On one strand of this target sits a glutamate, an acidic side chain at the edge of a patch that is already rich in aspartates. A binder that settles here has to deal with negative charge. The target is a bulb-type lectin domain-containing protein from a marine metagenome, and the binder is a nanobody, a single antibody domain that reaches out with three loops, CDR1, CDR2 and CDR3. Structures and outcomes alike are computed here, not measured: each verdict on binding comes from how good the interface looks in a predicted complex.

The target sequence: MANSIINSQGRSVLHIDSDDGAITLAELKATNEATVVSADIVEMFWQTATSIAIDRGGTEVHTFTGTGHWNLTAAGTVLSGTNTADIGINVSGDSYAIIVVHKQYTGG

The starting nanobody: EVQLVESGGGVVQPGGSLRLSCVASRIIVSDYGMAWYRQTPGNQRDWLATIYRKGALEYADSVKGRFTVSRDNAKNTVYLQMNSLRPEDTALYYCRDIINNYWGQGTLVTVSS

Co-folded model of the target and the binder:
């Protein structure tokens, strides 16, 4: 199974399907979108038999267990970490997530 | 009990190479993302490189092109190949099991003329 990304203007949705790796800012760019210079994780749905660990460029952000949903925008925050770094996804078994990302750009 | 044991550190001249090893016990290194960090006195640990569970690689900009992370599943070992070493690479080097948050005790690398 492989992770996938759905990119739209200002927003990307990451589908995690038991695969791990880094997701770069370049990979979050939709066709005809400006260059993405930072990205905030604002919402996450997850279900895992083990754990899903999220980092930003090697900096640990959070490790999720069980089944849950965080709407961080409703809580007035973002999932912490270096917003300009890659989003690192680490799993140790069957793990599924939907991660909503808001993107920022450098205006020309 | 999970243990990560780093080795391969030493004294090397600028421009030289070293290969660090991280031998794991009580976990299988290919089941987890594994990463290398380094630390100088009085500073936070700096992330260097990650090898993800399914083999994808990620590097910090400061070491990209000079350092290579790899693993040997038969030996349950993660490696950091360090080339073109510079005095600023002098540090204590750690490996880490990312999802379980286990750290080794470190191996010292000194780069000096």
């Amino acid at each position: 199974m492989a992770n996938s990304i759905i990119n739209s203007q200002g927003r990307s949705v990451l589908h995690i399907d038991s695969d791990d790796g880094a997701i770069t800012l370049a990979e979050l760019k939709a066709t005809n979108e400006a260059t993405v210079v930072s990205a905030d994780i604002v919402e996450m749905f997850w279900q895992t038999a083990t754990s899903i660990a999220i980092d930003r460029g090697g900096t640990e952000v959070h490790t999720f267990t069980g089944t849950g949903h965080w709407n961080l925008t409703a809580a007035g925050t973002v999932l912490s970490g270096t917003n300009t770094a890659d989003i690192g996804i680490n799993v140790s078994g069957d793990s599924y997530a939907i991660i909503v990302v808001h993107k920022q750009y450098t205006g020309g | 009990e999970v243990q990560l044991v780093e080795s391969g550190g030493g004294v090397v001249q600028p421009g030289g190479s070293l290969r660090l090893s991280c031998v794991a016990s009580r976990i299988i290194v290919s089941d987890y993302g594994m990463a290398w960090y380094r630390q100088t006195p009085g500073n936070q640990r700096d992330w260097l490189a990650t090898i993800y569970r399914k083999g994808a690689l990620e590097y910090a900009d400061s070491v990209k092109g000079r350092f290579t992370v790899s693993r040997d599943n038969a030996k349950n070992t993660v490696y950091l190949q360090m080339n073109s070493l510079r005095p600023e690479d002098t540090a204590l080097y750690y490996c880490r099991d990312i999802i379980n948050n286990y750290w080794g005790q470190g191996t010292l690398v000194t780069v000096s003329s």

Residues are counted straight along each chain. The glutamate is Glu60 of the target, and in the starting model the binder's Arg96, in CDR3, forms a salt bridge with it. CDR2 covers another part of the site: Tyr52 lies over Asp20, Gly21 and Ala22, Arg53 hydrogen-bonds to the backbone of Ser18 and Val91, and Lys54 pairs with Asp19. CDR3 also places Ile98 and Ile99 near Asn90, while the framework residues Tyr37 and Trp47 rest by Gly57 and Gly58.

What if a negative charge in CDR2 gives way to a neutral side chain? The first candidate carries E58N together with I28A in CDR1 and I98M in CDR3. The binder's Glu58 touches Ala22 but sits close to Asp55 and Asp86, two target residues of the same charge. Ile28 has no steady contact, and Ile98 lies against Asn90. This candidate is predicted to bind better and becomes the running best. Asn58 stays on Ala22 and now hydrogen-bonds to Asp86, while Met98 shifts to Asp55. Relief of the charge repulsion at position 58 is a likely contributor, though the three mutations arrive together and can't be separated.

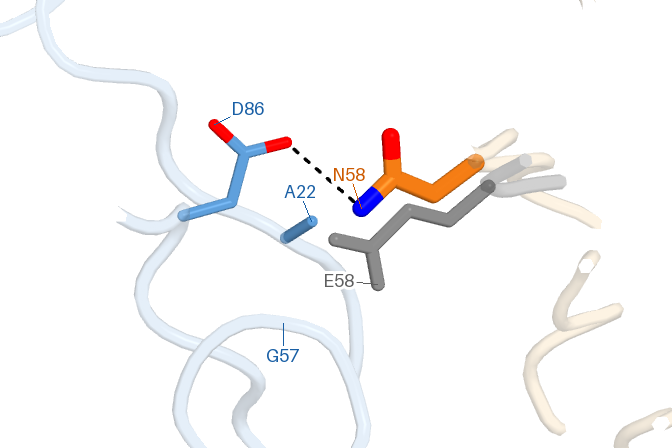
E58N in close-up, with the old side chain in gray, the new one in orange and the target's Ala22, Gly57 and Asp86 in blue. Throughout, dashed lines are the polar contacts of just the one model drawn; the text counts only contacts that most of the models share.

Can CDR2 manage with smaller polar side chains? This candidate combines Y52N and K54N with D31I in CDR1. Tyr52 covers Asp20, Gly21 and Ala22; Lys54 lies against Asp19, and its backbone hydrogen-bonds to Asp20; Asp31 only grazes Val91 and Ser92. Computed binding goes down sharply, and the running best stays. The model no longer settles on one way of docking, so there are no new contacts to read. Losing the broad aromatic face of Tyr52 may matter, but no single mutation can be blamed.

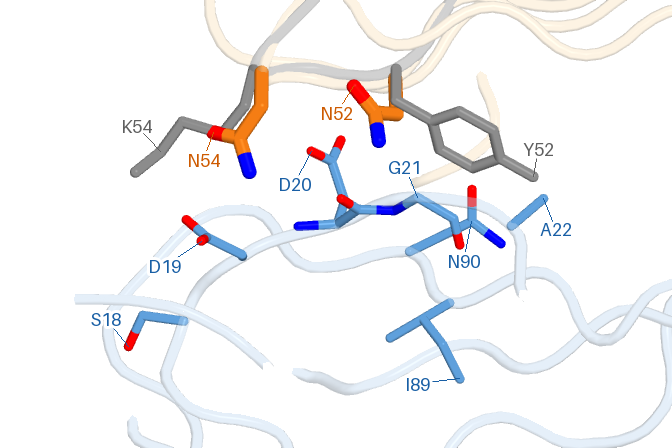
Y52N and K54N laid onto the earlier design's pose, near the target's Asp19, Asp20, Gly21 and Ala22.

Does Arg96 need its charge, and Tyr52 its hydroxyl? Here R96A and Y52F come with I99F, also in CDR3. Arg96 holds Glu60 through a salt bridge and hydrogen-bonds to the backbone of Gly58, Tyr52 sits over the Asp20 to Ala22 stretch, and Ile99 touches Asn90, Val91 and Ser92. The candidate is predicted to bind far worse, again without a reliable docked position. Alanine cannot pair with Glu60, which is a plausible cause, but the other two mutations cloud the reading.

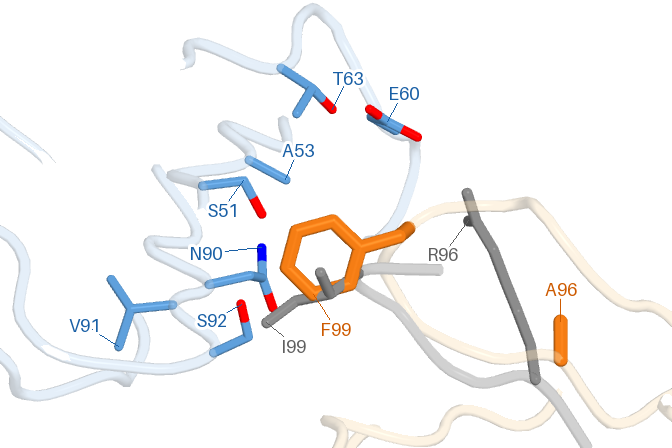
R96A and I99F in close-up, with the target's Glu60, Asn90, Val91 and Ser92 among the residues drawn.

How much does the side chain of Lys54 contribute? K54V tests it alone. In the running best, Lys54 lies against the target's Asp19 while its backbone hydrogen-bonds to Asp20. The predicted effect is close to nil, so the running best is kept. Val54 still touches Asp19, and the backbone bond to Asp20 remains. Since that bond doesn't depend on the side chain, swapping the side chain probably costs little.

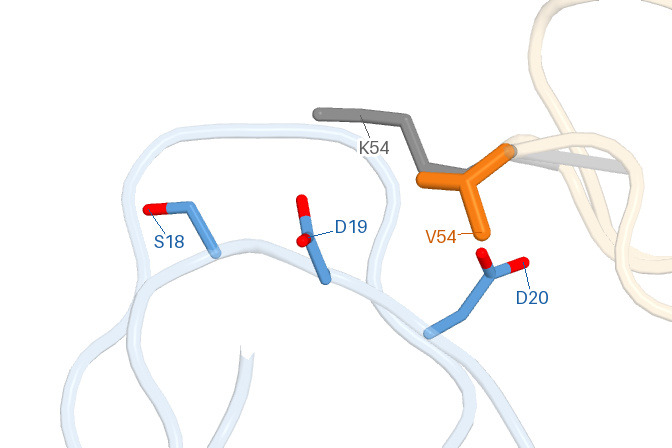
K54V in close-up, beside the target's Ser18, Asp19 and Asp20.

What happens if only the arginine facing Glu60 changes? R96T replaces the long, charged side chain with a short, neutral one, putting at stake the salt bridge to Glu60 and the hydrogen bond to the backbone of Gly58. The predicted effect is strongly negative, and this time one mutation accounts for it. Thr96 makes no steady contact with the target. The binder's Asn101 picks up a hydrogen bond to Glu60, but that evidently doesn't compensate. The likely reason is the lost positive charge opposite an acid.

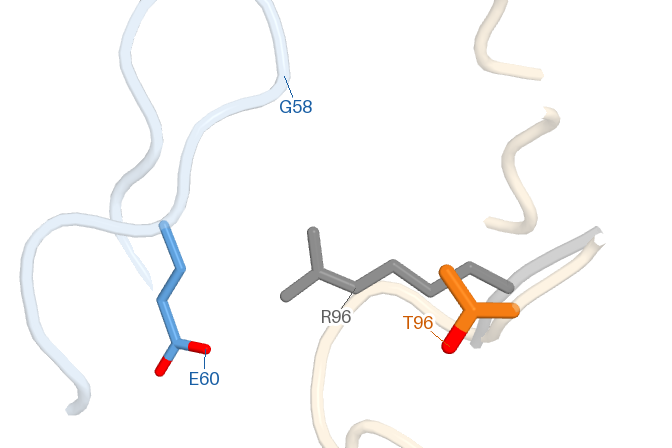
R96T in close-up, beside the target's Gly58 and Glu60.

Is there anything to gain by trimming a greasy residue in CDR3? I99V removes a single carbon from a side chain that lies against Asn90, Val91 and Ser92. The candidate is expected to bind better, and it becomes the running best. Val99 touches the same three residues. Elsewhere, Arg53 gains contact with Asp20, while the backbone of Lys54 loses its hydrogen bond there. These small exchanges don't really explain the gain; a slightly easier fit for the smaller side chain is only a guess.

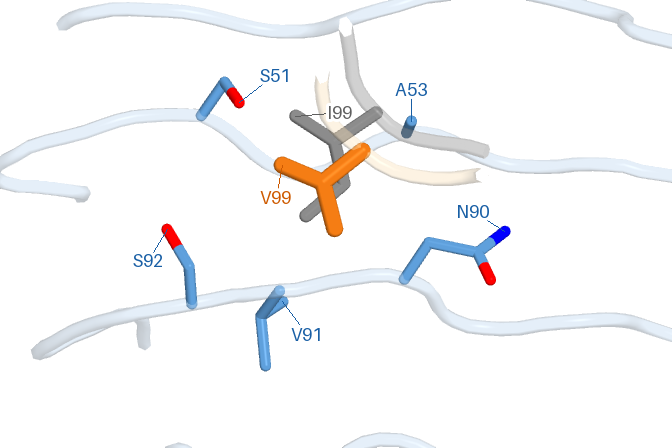
I99V in close-up, with the target's Asn90, Val91 and Ser92 among the residues drawn.

Could more positive charge in CDR2 make up for less in CDR3? This candidate joins Y52R and K54R with R96L. Tyr52 still covers Asp20, Gly21 and Ala22, Lys54 now forms a salt bridge with Asp19, and Arg96 keeps its own with Glu60. Computed binding falls steeply, the docking is unresolved, and the running best stands. Leucine cannot pair with Glu60, which fits the result of R96T, though the loss of Tyr52 may contribute too.

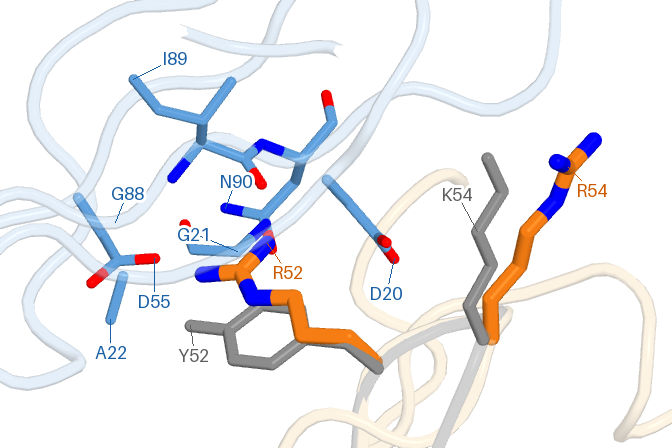
Y52R and K54R laid onto the earlier design's pose, near the target's Asp20, Gly21, Ala22 and Asp55.

What if a bare glycine in CDR1 gains a side chain that can hydrogen-bond? G33N does this at a spot where Gly33 only brushes the target's Asp20. The candidate is predicted to bind much worse, despite a richer set of local contacts. Asn33 hydrogen-bonds to Asp20, Asn90 and the backbone of Ile89. Meanwhile Arg53 loses its backbone hydrogen bond to Asp20 and its contacts with Asp20 and Ser92. The added bulk probably disturbs the neighboring CDR2, at a greater cost than the new bonds repay.

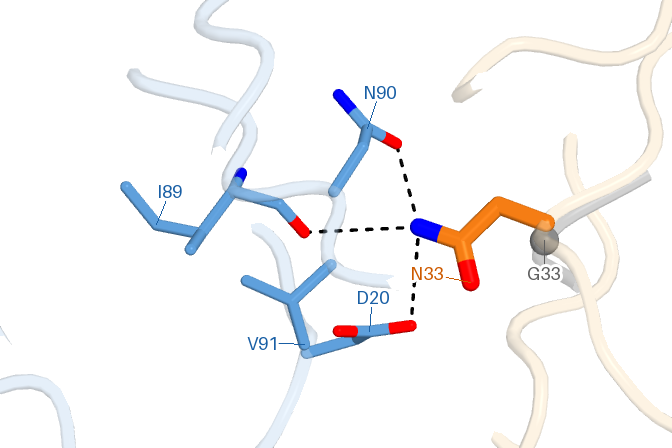
G33N in close-up, with the target's Asp20, Ile89, Asn90 and Val91.

Do larger rings suit positions 58 and 99? N58H and V99F are combined with D31G in CDR1. Asn58 touches Ala22 and hydrogen-bonds to Asp86, Val99 lies on Asn90, Val91 and Ser92, and Asp31 barely reaches Ser92. The predicted effect is positive, and this candidate takes over as the running best. His58 keeps both of its partners and now lies against Asp86 as well as bonding to it. Phe99 rests on Val91 and Ser92, no longer on Asn90, and Gly31 has no steady contact. The fuller engagement of Asp86 by a larger polar ring may help, but the gain belongs to the set.

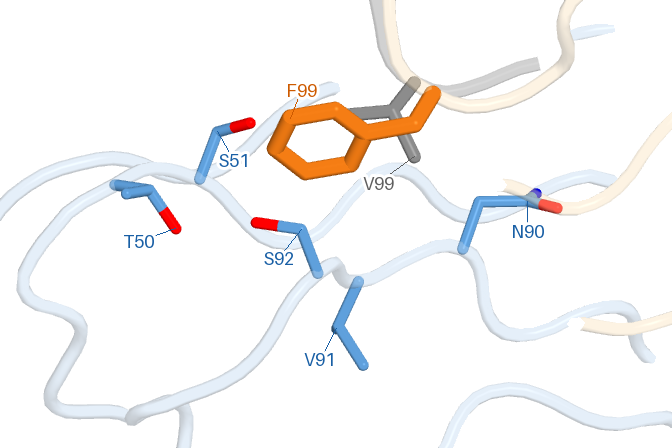
V99F in close-up, with the target's Asn90, Val91 and Ser92 among the residues drawn.

Does a CDR1 residue that never touches the target matter? A28T adds a small hydroxyl-bearing side chain where Ala28 makes no steady contact. Computed binding is essentially unchanged, and the running best remains. Thr28 doesn't reach the target either, which is probably why so little happens.

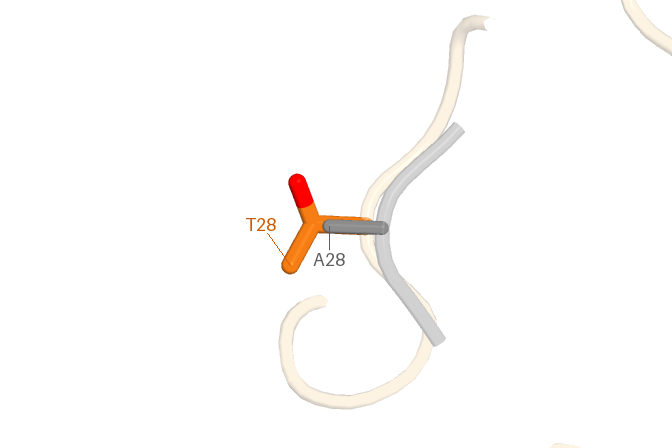
A28T in close-up, with no target residue near enough to be drawn.

Can extra aromatic residues strengthen the grip? This candidate brings K54Y in CDR2 together with F99Y and N101F in CDR3. Lys54 pairs with Asp19, Phe99 lies on Val91 and Ser92, and Asn101 hardly touches Glu60. The mutations are expected to hurt badly. Yet Tyr99 hydrogen-bonds to Ser51 and Ser92, and Phe101 lies against Ala53 and Glu60. On the other side of the ledger, Tyr54 keeps contact with Asp19 but not the salt bridge, and Arg53 loses its hydrogen bond to the backbone of Ser92. A greasy ring against the charged Glu60 is a plausible problem, though not an isolated one.

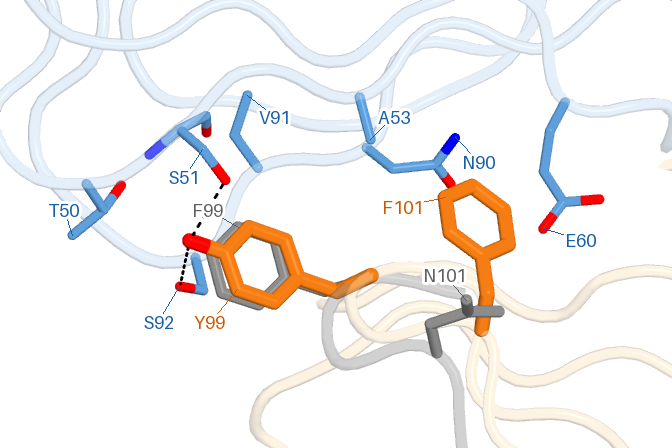
F99Y and N101F in close-up, with the target's Ser51, Ala53, Glu60 and Ser92 among the residues drawn.

Does Lys54 matter more now that its salt bridge with Asp19 is in place? K54V returns, alone, on the newer running best. It is predicted to bind about as well, so nothing is carried forward. Val54 touches Asp19, and its backbone hydrogen-bonds to Asp20. Arg53 gives up its contact with Asp20 and its bond to the backbone of Ser92. The salt bridge, on the surface of the protein, seems to be worth little overall.

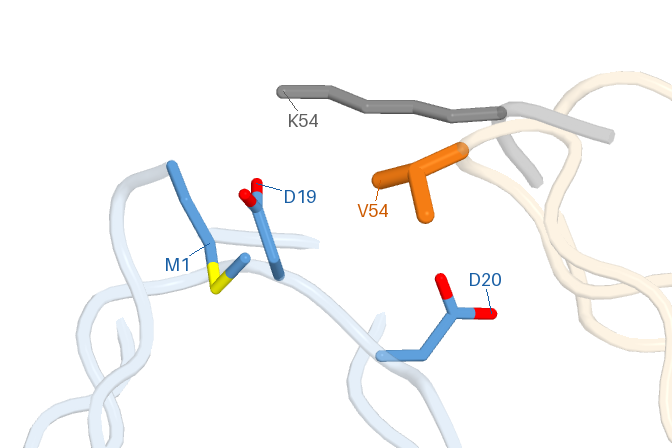
K54V in close-up on the newer design, beside the target's Met1, Asp19 and Asp20.

What becomes of CDR2 without its tyrosine and arginine? Y52A and R53I are tried with F99Y. Tyr52 covers Asp20, Gly21 and Ala22. The side chain of Arg53 hydrogen-bonds to the backbone of Ser18 and Ser92, its backbone bonds to Asp20, and Phe99 lies on Val91 and Ser92. Computed binding drops steeply, with no dependable arrangement of the two proteins. Isoleucine cannot make arginine's hydrogen bonds, a likely part of the loss, but the shares of the three mutations remain unknown.

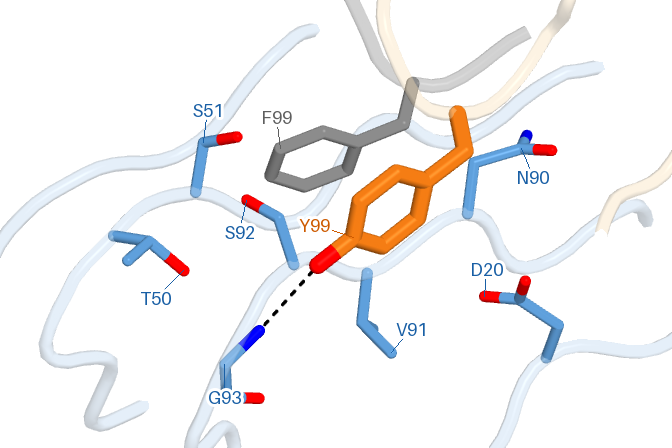
F99Y in close-up, with the target's Ser51, Val91 and Ser92 among the residues drawn.

Can the newer design spare the arginine at position 96? R96G removes the whole side chain, and with it the salt bridge to Glu60. The predicted effect is strongly negative. Gly96 has no steady contact, and losses spread: Tyr32 leaves Ser92, Tyr37 leaves Gly58 and Tyr52 leaves Ala22. Lys54 gains a hydrogen bond to the backbone of Ser18, and Met98 reaches Asp55 and Gly58, without rescuing the prediction. Once more, Glu60 left without its charged partner is the simplest explanation.

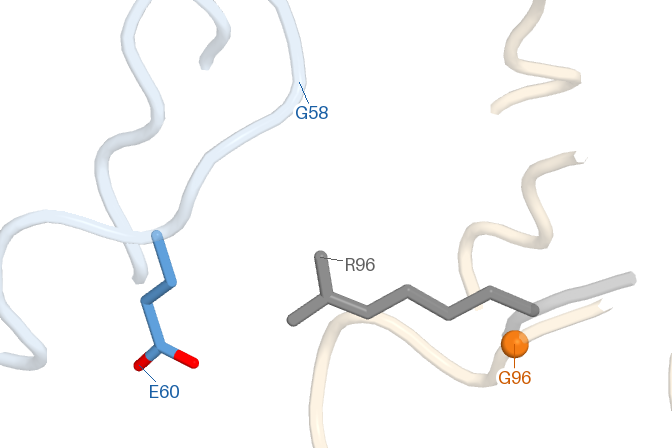
R96G in close-up, beside the target's Gly58 and Glu60.

Would a larger ring in CDR1 cover Ser92 better? Y32W replaces a tyrosine whose one steady contact is that serine. The candidate is predicted to bind far worse, even though Trp32 still lies on Ser92. Arg53 moves its hydrogen bond from the backbone of Ser92 to that of Val91 and loses contact with Asp20, while the backbone of Lys54 bonds to Asp20. These contacts hardly account for so large a drop; tryptophan's size may be the trouble.

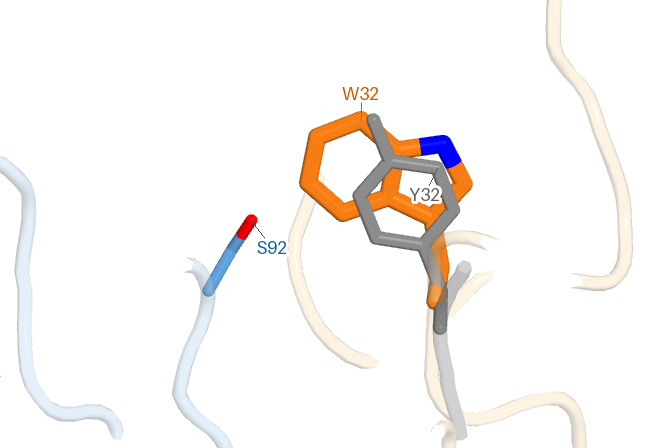
Y32W in close-up, beside the target's Ser92.

Does position 58 need a polar ring, or will any ring do? H58F comes with F99Y and N101T. His58 touches Ala22 and Asp86 and hydrogen-bonds to Asp86, Phe99 lies on Val91 and Ser92, and Asn101 is only marginally near Glu60. Computed binding goes far down, and no trustworthy pose emerges. Phenylalanine cannot hydrogen-bond to Asp86, which may contribute, but the mutations are not tested apart.

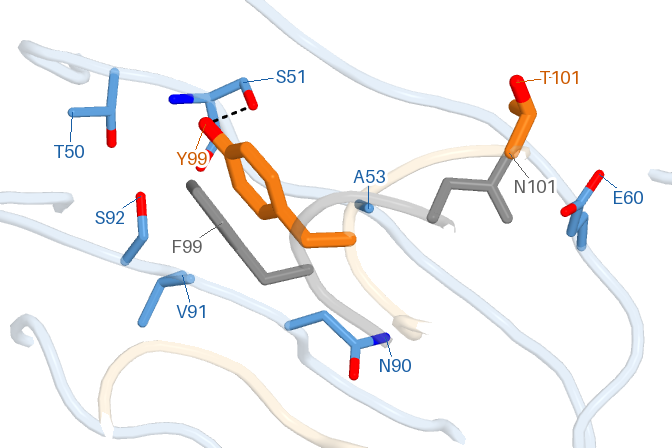
F99Y and N101T in close-up, with the target's Ser51, Glu60, Val91 and Ser92 among the residues drawn.

Does Tyr32 use its hydroxyl? Y32F removes only that group and leaves the ring that lies on Ser92. The predicted effect is neutral, and the running best holds. Phe32 makes the same contact, which suggests that the ring matters here and the hydroxyl hardly does.

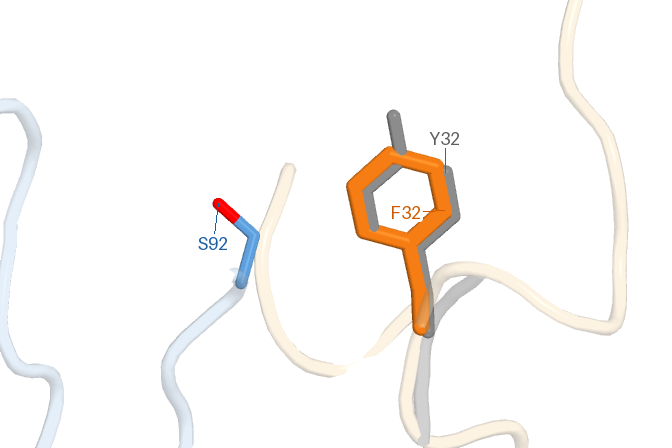
Y32F in close-up, beside the target's Ser92.

The overall best is therefore the candidate that introduced D31G, N58H and V99F. Compared with the starting nanobody it carries I28A, D31G, E58H, I98M and I99F, and it is predicted to bind far better.

The best design: EVQLVESGGGVVQPGGSLRLSCVASRIAVSGYGMAWYRQTPGNQRDWLATIYRKGALHYADSVKGRFTVSRDNAKNTVYLQMNSLRPEDTALYYCRDMFNNYWGQGTLVTVSS

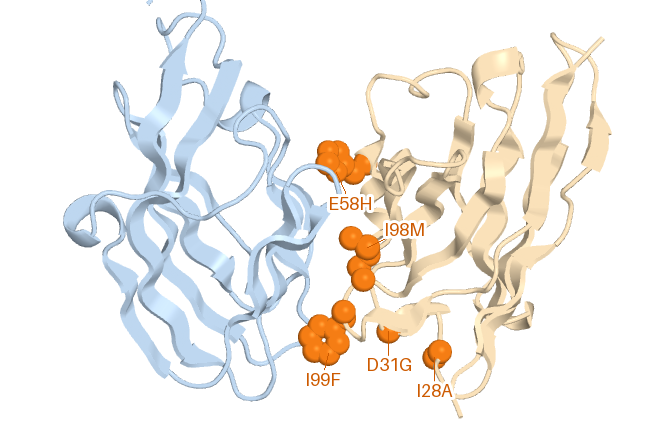
The whole complex, with the target in pale blue, the binder in pale orange and the side chains that differ from the start as orange spheres.

What does this target want from a binder? Above all, the predictions favor an arginine at position 96, facing Glu60. Threonine and glycine each fail there alone, and alanine and leucine fail in combinations. Short or uncharged replacements are best avoided.

Position 58, near Asp86 and Ala22, favors a neutral or polar side chain that can hydrogen-bond. Asparagine and then histidine arrive in improved sets, whereas phenylalanine appears in a failed one. An acid here faces acids on the target.

Position 99 favors a greasy side chain against Val91 and Ser92. Valine beats isoleucine on its own, and phenylalanine belongs to the best design, although it also appears in an early failure alongside R96A. Tyrosine occurs only in failed combinations, so it is suspect rather than excluded.

In CDR1, position 32 wants a ring of modest size over Ser92: tyrosine and phenylalanine do equally well, and tryptophan does not. Position 33 is best left as glycine, since asparagine fails despite its new hydrogen bonds. Position 28 touches nothing and accepts alanine or threonine.

In CDR2, keeping Tyr52 over Asp20, Gly21 and Ala22, and Arg53 beside Ser18 and Ser92, is the cautious choice. Every set that changes them does badly, but neither is tested alone. Position 54 is more forgiving, as valine matches lysine twice. The broader lesson is that a new contact isn't a gain in itself: the predictions favor meeting the target's acids with suitable partners, without crowding the loops that hold them.